User: A tyrosine on a helix of the target, an acyl-CoA thioesterase from Hyphomicrobiales, sits among several side chains of a nanobody.

The target sequence is: MTRPTFTVTRKIRFGHVDPAGIVYYPHYFDMFNGVVEDFFDDCVGASFQAMRSEFGVVTPLRNIEADFIAPCRIGDKLDLALTLVKVGRTSLRILIDGTVNGSPRLAAKLAIVFVSAGDGRAVEPPPSVQARLKELAAD

The starting nanobody is: QVQLQESGGGLVQAGGSLRLSCAASGSLSSIDFVGWYRQAPGKQRELVAVISNVATMRADSVKGRFTISRDNAKNTVYLQMDSLRPEDTAVYYCNAVRLSDLDNQYWGQGTQVTVSS

This is the structural model for those sequences.
């Protein structure tokens, strides 16, 4: 099992759940976006805002495939472990594994593309970002 | 407002197949997520599968047996259910989410699926 590249924890709160106290699924997709954003901020060292404002580059999700293993409930501390699987020229492949106290809750495969904010064409990320991503993937 | 109409439920023998349809009023392109839930008697409602423009999600218990898909031209989402088991017996509900709405969830009336052994 490859070590995760980046890990964050999300507490499941009242606003995340349906009346039965179980996470309402659109919030998982918001959490996936947040984990990727935190990864760029805290691990890569280049925020989404900086990439957009300084380089005109944005990072839409191209594809998500997720397996829902067991529900998360209000009060759970969901550990989201991000593994950087592949750094392409204009794209990333990422895994996110969610656990509560070590028990599997979800597994997601994400494909991210770097695109020009101006015209939406696929582009390479800034050279420093690309170099950092390759460094993180080699570890 | 989004109105959802499920169809395709019924009685089927174990090992058989059914395809559920969820037809949406208006354009499916304005809906962020479409999901299927099911609820068996005496049990909690559970998520079965979700689809959006970029995402699919499914319960691990139906992995390899159920497939969610959509046809934008027909404003319809399908749940193909193969290798059905008696424990799949439930009322299946279609759910749509349009995040731009204040009340952003919409539900169908449900369709009964009964799998006999």
């Amino acid at each position: 099992m490859t070590r995760p590249t980046f890990t964050v924890t999300r507490k499941i709160r009242f606003g995340h759940v349906d009346p039965a106290g179980i996470v309402y699924y659109p919030h998982y997709f918001d959490m996936f976006n947040g984990v990727v954003e935190d990864f760029f901020d805290d691990c890569v060292g280049a925020s989404f805002q900086a990439m957009r404002s300084e380089f005109g580059v944005v990072t839409p999700l191209r594809n998500i495939e997720a397996d829902f293993i067991a529900p998360c409930r209000i009060g759970d501390k969901l550990d989201l472990a991000l593994t950087l699987v592949k750094v392409g020229r204009t794209s990333l492949r990422i895994l996110i594994d969610g656990t509560v106290n070590g028990s599997p809750r979800l597994a997601a495969k994400l494909a991210i593309v770097f695109v020009s904010a101006g015209d939406g064409r696929a582009v390479e990320p800034p050279p420093s970002v690309q170099a950092r991503l390759k460094e993180l993937a080699a570890d | 407002q989004v109105q959802l109409q499920e169809s395709g439920g019924g009685l089927v023998q174990a090992g058989g197949s059914l395809r559920l349809s969820c037809a949406a009023s208006g354009s499916l392109s304005s809906i962020d997520f479409v999901g299927w839930y099911r609820q068996a008697p005496g049990k909690q409602r559970e998520l079965v599968a979700v689809i959006s423009n970029v995402a699919t999600m499914r319960a691990d218990s139906v992995k390899g047996r159920f497939t969610i898909s959509r046809d934008n031209a027909k404003n319809t989402v399908y749940l193909q259910m193969d290798s059905l088991r008696p424990e799949d017996t439930a009322v299946y509900y279609c759910n749509a989410v349009r995040l731009s709405d204040l009340d952003n969830q919409y539900w169908g009336q449900g369709t009964q699926v009964t799998v006999s052994s």

How do the two meet?

Advisor: All structures and binding outcomes here are computed predictions, not measurements. Numbering is sequential along each chain, not by an antibody scheme, and residues belong to the nanobody unless marked as the target's.

That tyrosine, target Y25, touches F33, Y37, L47 and V50 and hydrogen-bonds to N95. Nearby, the backbone running from V54 to D60 pairs with a target strand at I64, A66 and F68. Each round is compared with the reference, the best design so far.

User: Round 1 is T56R+N104Q. In CDR2, T56 makes backbone hydrogen bonds with target I64 and A66, while N104 in CDR3 only grazes target Y24. What happens?

Advisor: The pair is favored by the calculation and becomes the reference. R56 keeps the backbone bonds, Q104 has no lasting contact, and L102 now rests on target P26. Strand pairing uses main-chain atoms, which probably lets arginine fit, but neither new side chain makes a contact that explains the gain.

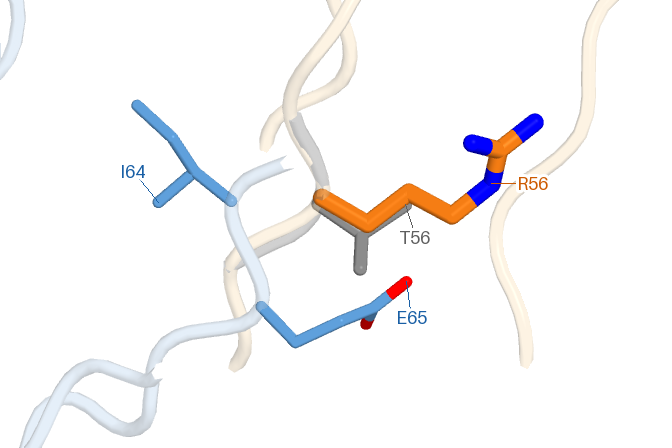
T56R beside target I64 and E65, with the old side chain gray, the new one orange and target residues blue. In every panel, a dashed line is a polar contact in that particular model; the text follows the consensus of the predictions, so the two can differ.

User: Round 2 is V54N+V97A. V54 in CDR2 lies against target R62 and pairs with the backbone of target I64. V97 in CDR3 touches target Y24 and P26.

Advisor: The calculation favors this, so both substitutions carry forward. N54 keeps the pairing and hydrogen-bonds to the backbone of target L61, and A97 still touches target P26. N95 gains packing and a hydrogen bond with target Y24, and Q44 reaches target I22. An amide plausibly suits the available backbone, and alanine may leave N95 more room, though their contributions cannot be separated.

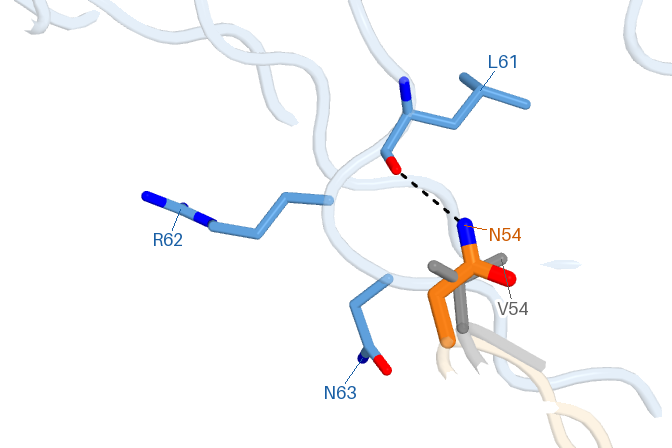
V54N with target L61, R62 and N63.

User: What about A55P+R58K in round 3? Both are in CDR2, where A55 touches target F29 and I64, and R58 pairs with the backbone of target A66 and F68.

Advisor: It is strongly disfavored, and the reference stays. No reliable binding arrangement emerges. Proline restricts the backbone and lacks an amide hydrogen, so it may distort the pairing strand, but the lysine could also contribute.

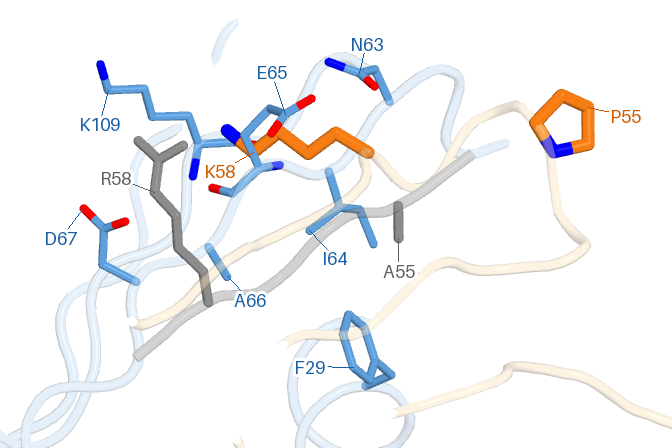
A55P+R58K laid onto the earlier design's pose, near target F29, I64, A66 and D67.

User: Round 4 makes D101N+Q105I in CDR3. D101 has no consistent contact, and Q105 leans on target Y24.

Advisor: The calculation is essentially indifferent, so neither is kept. N101 stays free and I105 touches target Y24, while Q44, N95 and A97 lose packing with target I22, Y24 and P26, respectively. A more hydrophobic neighbor for that ring seems to offer no net benefit.

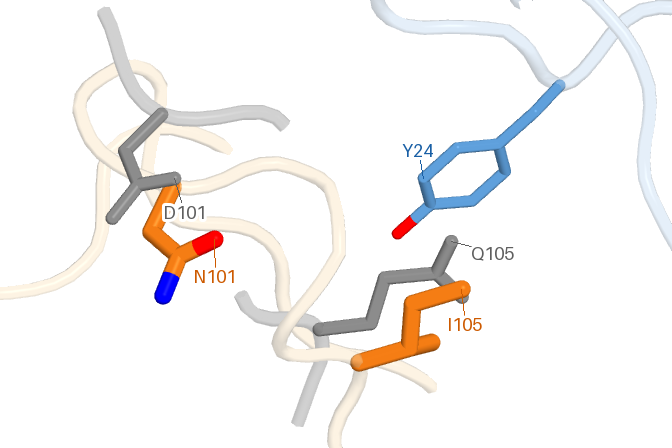
D101N+Q105I with target Y24.

User: Round 5 is N95W+L102V, also in CDR3. N95 touches and hydrogen-bonds to target Y24 and Y25, and L102 covers target P26 and H27.

Advisor: This variant is heavily disfavored and is dropped. Its placement is too uncertain to read contacts from. Tryptophan probably cannot fit where a small amide meets both tyrosines, and valine may fall short of leucine's reach.

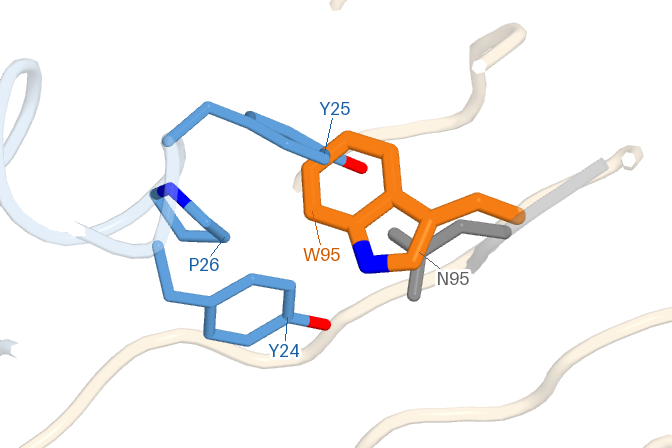
N95W laid onto the earlier design's pose, with target Y24, Y25 and P26.

User: How does G35F+A59S fare in round 6? The backbone of G35 in CDR1 hydrogen-bonds to target Y25, and A59 in CDR2 brushes target F68.

Advisor: The calculation disfavors it by a wide margin, leaving the reference unchanged. There is no dependable model of the complex. A phenyl ring at position 35 may occupy the space target Y25 needs, although A59S is not tested alone.

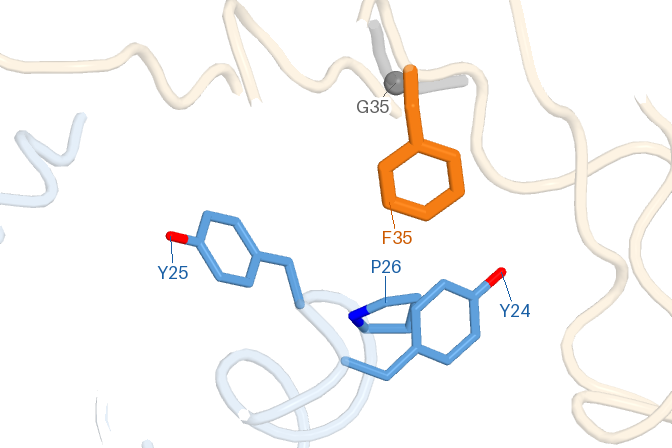
G35F with target Y24, Y25 and P26.

User: Round 7 is V50L+N95Y. V50 in CDR2 contacts target Y25 and F29, and N95 hydrogen-bonds to target Y24 and Y25.

Advisor: It is disfavored and not kept. L50 touches target P26 instead, and Y95 only skims target Y24 and P26. N54, R58 and L99 gain packing, but F33 and G35 lose their contacts with target Y25. The larger side chains seem to displace that tyrosine from its niche.

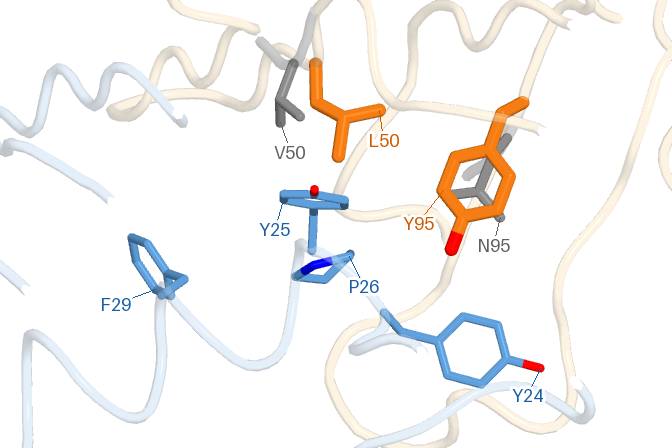
V50L+N95Y with target Y24, Y25, P26 and F29.

User: Round 8 brings R56N+R58F. Through their backbones, R56 pairs with target I64 and A66, and R58 with target A66 and F68.

Advisor: The result is strongly disfavored, so both arginines stay. The nanobody shifts, neither new residue holds a contact, and M57 leaves target F32. Side chains apparently matter even where the bonds are between backbones, perhaps through strand shape or charge.

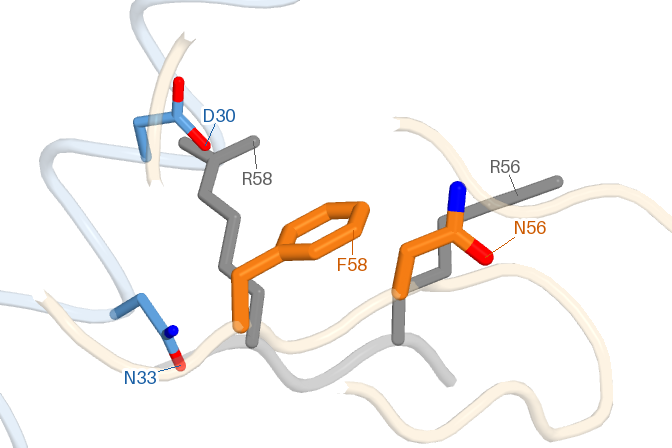
R56N+R58F near target D30 and N33, with the old binder laid onto the new pose.

User: Round 9 is G35A+D103R. G35 has its backbone hydrogen bond to target Y25, and D103 in CDR3 has no stable partner on the target.

Advisor: This pair is favored by the calculation and joins the reference. A35 sits against target Y25, while R103 makes no persistent contact. Q44, N95 and A97 lose packing with target I22, Y24 and P26, respectively. A methyl group may fill a small gap beside target Y25, but the charge reversal could matter too.

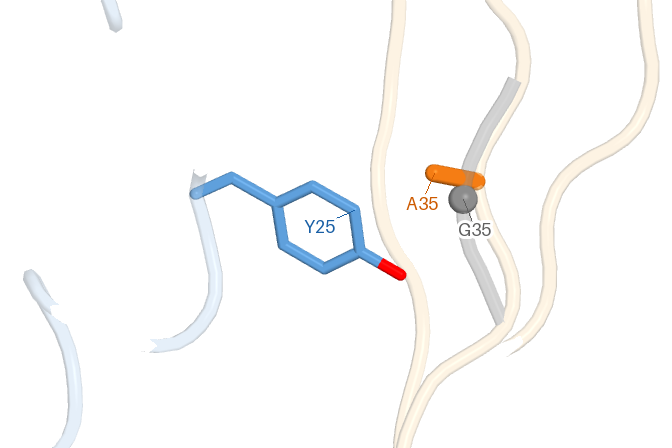
G35A with target Y25.

User: And N95K+A96E in round 10? N95 hydrogen-bonds to target Y24 and Y25, which its CDR3 neighbor A96 just brushes.

Advisor: The calculation disfavors it, and the reference holds. K95 has no lasting contact and E96 merely grazes target Y24. M57 and L102 gain some packing, while L47, V50 and Q105 lose some. Losing the amide's hydrogen bonds and placing charges near aromatic rings are both plausible costs.

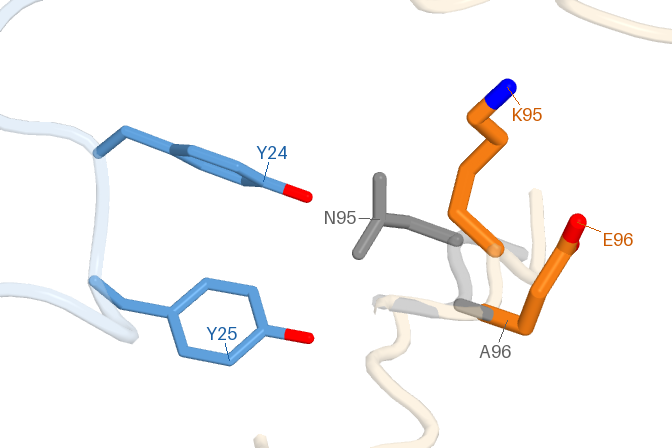
N95K+A96E with target Y24 and Y25.

User: Round 11 is A35S+R56S. A35 touches target Y25, and R56 pairs with the backbone of target I64 and A66.

Advisor: It is sharply disfavored and set aside. Yet S35 touches and hydrogen-bonds to target Y25, and S56 keeps the pairing. V50 loses target F29 and N95 loses its packing with target Y25, while N54 and M57 gain contacts. These changes do not readily explain so large a drop.

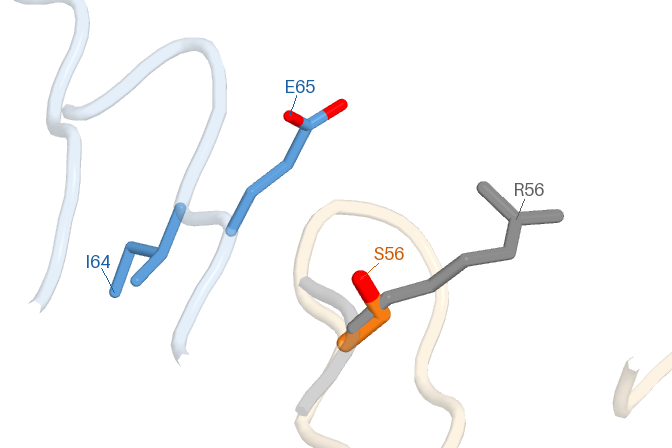
R56S with target I64 and E65.

User: Round 12 makes A97L+L102K. A97 lightly touches target Y24, Y25 and P26, and L102 rests on target P26 and H27.

Advisor: The pair is disfavored by the calculation and goes no further. L97 presses against target Y24 and P26, and R56 gains a salt bridge to target E65. However, K102 finds no steady partner, Y37 loses target Y25, V50 loses target F29, and N95 loses its bond to target Y24. Lysine probably replaces leucine's nonpolar surface poorly, and bulk at 97 may disturb its neighbors.

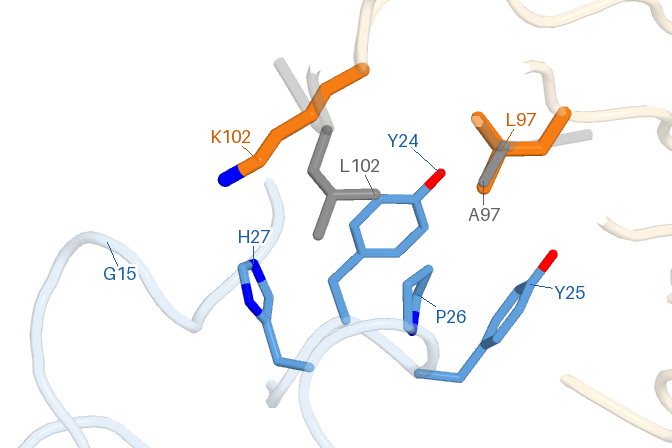
A97L+L102K with target Y24, Y25, P26 and H27.

User: Round 13 is N95M+A97I. N95 bonds to both target tyrosines, Y24 and Y25, while A97 skims them and target P26.

Advisor: The calculation strongly disfavors it, so nothing changes. M95 touches target Y25 without hydrogen bonds, I97 contacts target Y24 and P26, and L102 comes away from target P26 and H27. Hydrophobic bulk here seems a poor trade for the amide's bonds and the leucine's contacts.

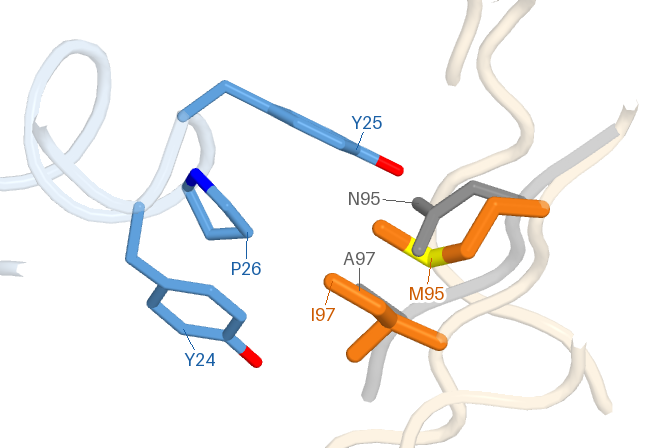
N95M+A97I with target Y24, Y25 and P26.

User: What comes of F33I+A59V in round 14? F33 in CDR1 spans target Y25, P26 and F29, and A59 grazes target F68.

Advisor: It is heavily disfavored and discarded. The nanobody cannot be placed with confidence. Isoleucine may fail to cover what the flat ring covers, and valine may crowd the region near target F68.

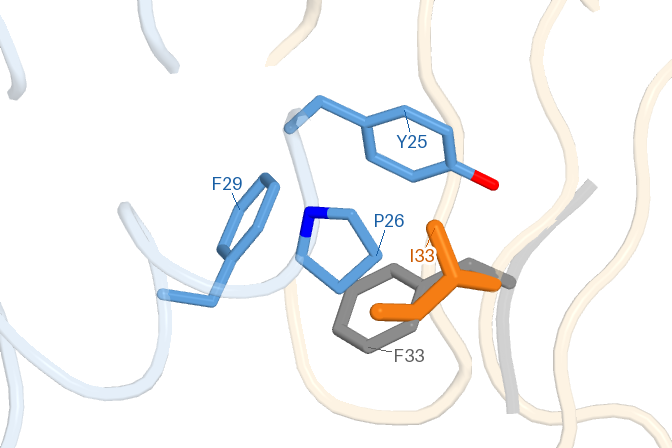
F33I laid onto the earlier design's pose, with target Y25, P26 and F29.

User: Round 15 is F33I+A55L. F33 lies across target Y25, P26 and F29, and A55 sits against target F29 and I64.

Advisor: This too is strongly disfavored, and the reference stands. I33 retains only target Y25, and L55 keeps alanine's partners. Target F29 gains L99 but loses V50 and M57. Both F33I variants fare badly, which suggests the ring matters, though neither isolates it.

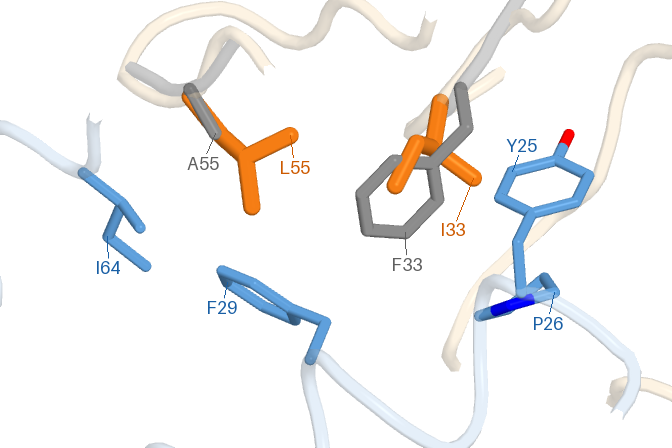
F33I+A55L with target Y25, P26, F29 and I64.

User: Round 16 is A35V+N95K. Both original residues touch target Y25, and N95 hydrogen-bonds to it and to target Y24.

Advisor: By a large margin, the calculation disfavors it, and it is not adopted. No trustworthy arrangement is predicted. Branched valine may crowd target Y25 just as lysine removes the amide that meets it.

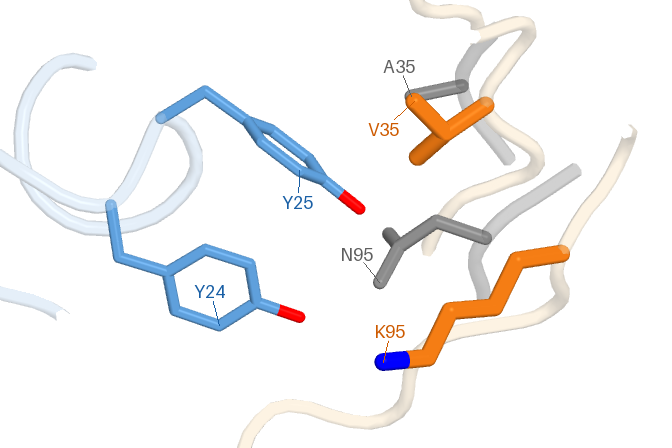
A35V+N95K with target Y24 and Y25.

User: Round 17 is A35L+A97L. A35 rests against target Y25, and A97 has only glancing contact with target Y24, Y25 and P26.

Advisor: It is strongly disfavored, so both alanines remain. The complex is too uncertain to assign contacts. Two leucines probably overfill the space around the target's tyrosines.

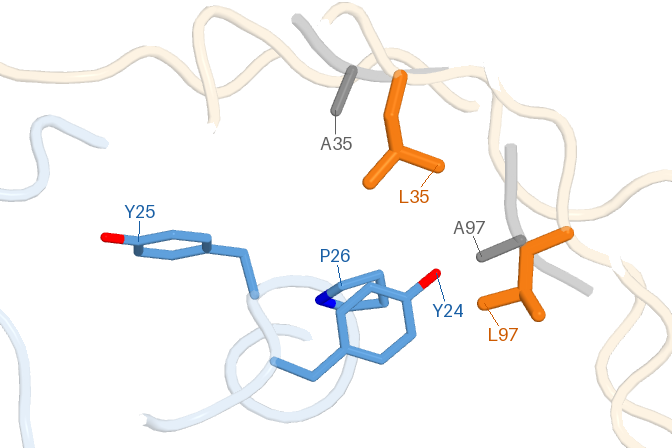
A35L+A97L with target Y24, Y25 and P26.

User: Which design comes out best overall?

Advisor: The reference from round 9, carrying G35A+V54N+T56R+V97A+D103R+N104Q. The calculation strongly favors it over the start, and its interface is predicted with confidence.

Its sequence is: QVQLQESGGGLVQAGGSLRLSCAASGSLSSIDFVAWYRQAPGKQRELVAVISNNARMRADSVKGRFTISRDNAKNTVYLQMDSLRPEDTAVYYCNAARLSDLRQQYWGQGTQVTVSS

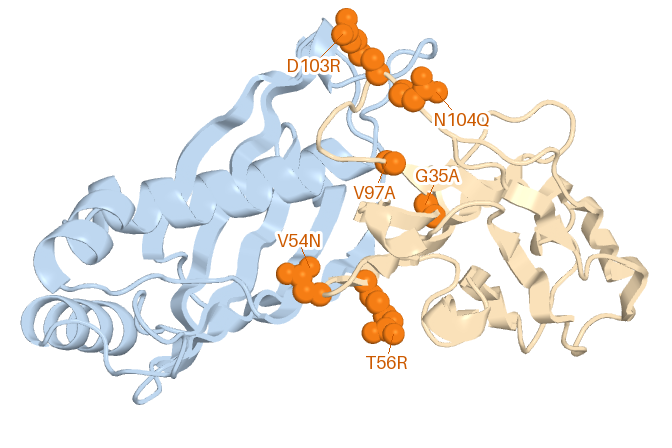
The whole final complex, with the target pale blue, the binder pale orange and side chains that differ from the start as orange spheres.

User: What does this target want from a binder?

Advisor: The predictions favor a close-fitting niche for target Y25, lined by aromatic F33 and Y37, aliphatic L47 and V50, and a small alanine at 35. They favor asparagine at 95, hydrogen-bonding to target Y24 and Y25, with alanine at 97 and a nonpolar L102 over target P26 and H27.

They also favor backbone pairing from positions 54, 56, 58 and 60 to target I64, A66 and F68. Along that stretch, the N54 amide reaches the backbone of target L61, small A55 and hydrophobic M57 meet target F29, and positive R58 and K63 form salt bridges with target D67.

Since the substitutions come in pairs, preferences at single positions are inferences. With that limit, the predictions argue against anything larger than alanine at 35, bulky side chains at 97, proline in the pairing strand, and giving up F33, N95, L102 or the arginines at 56 and 58.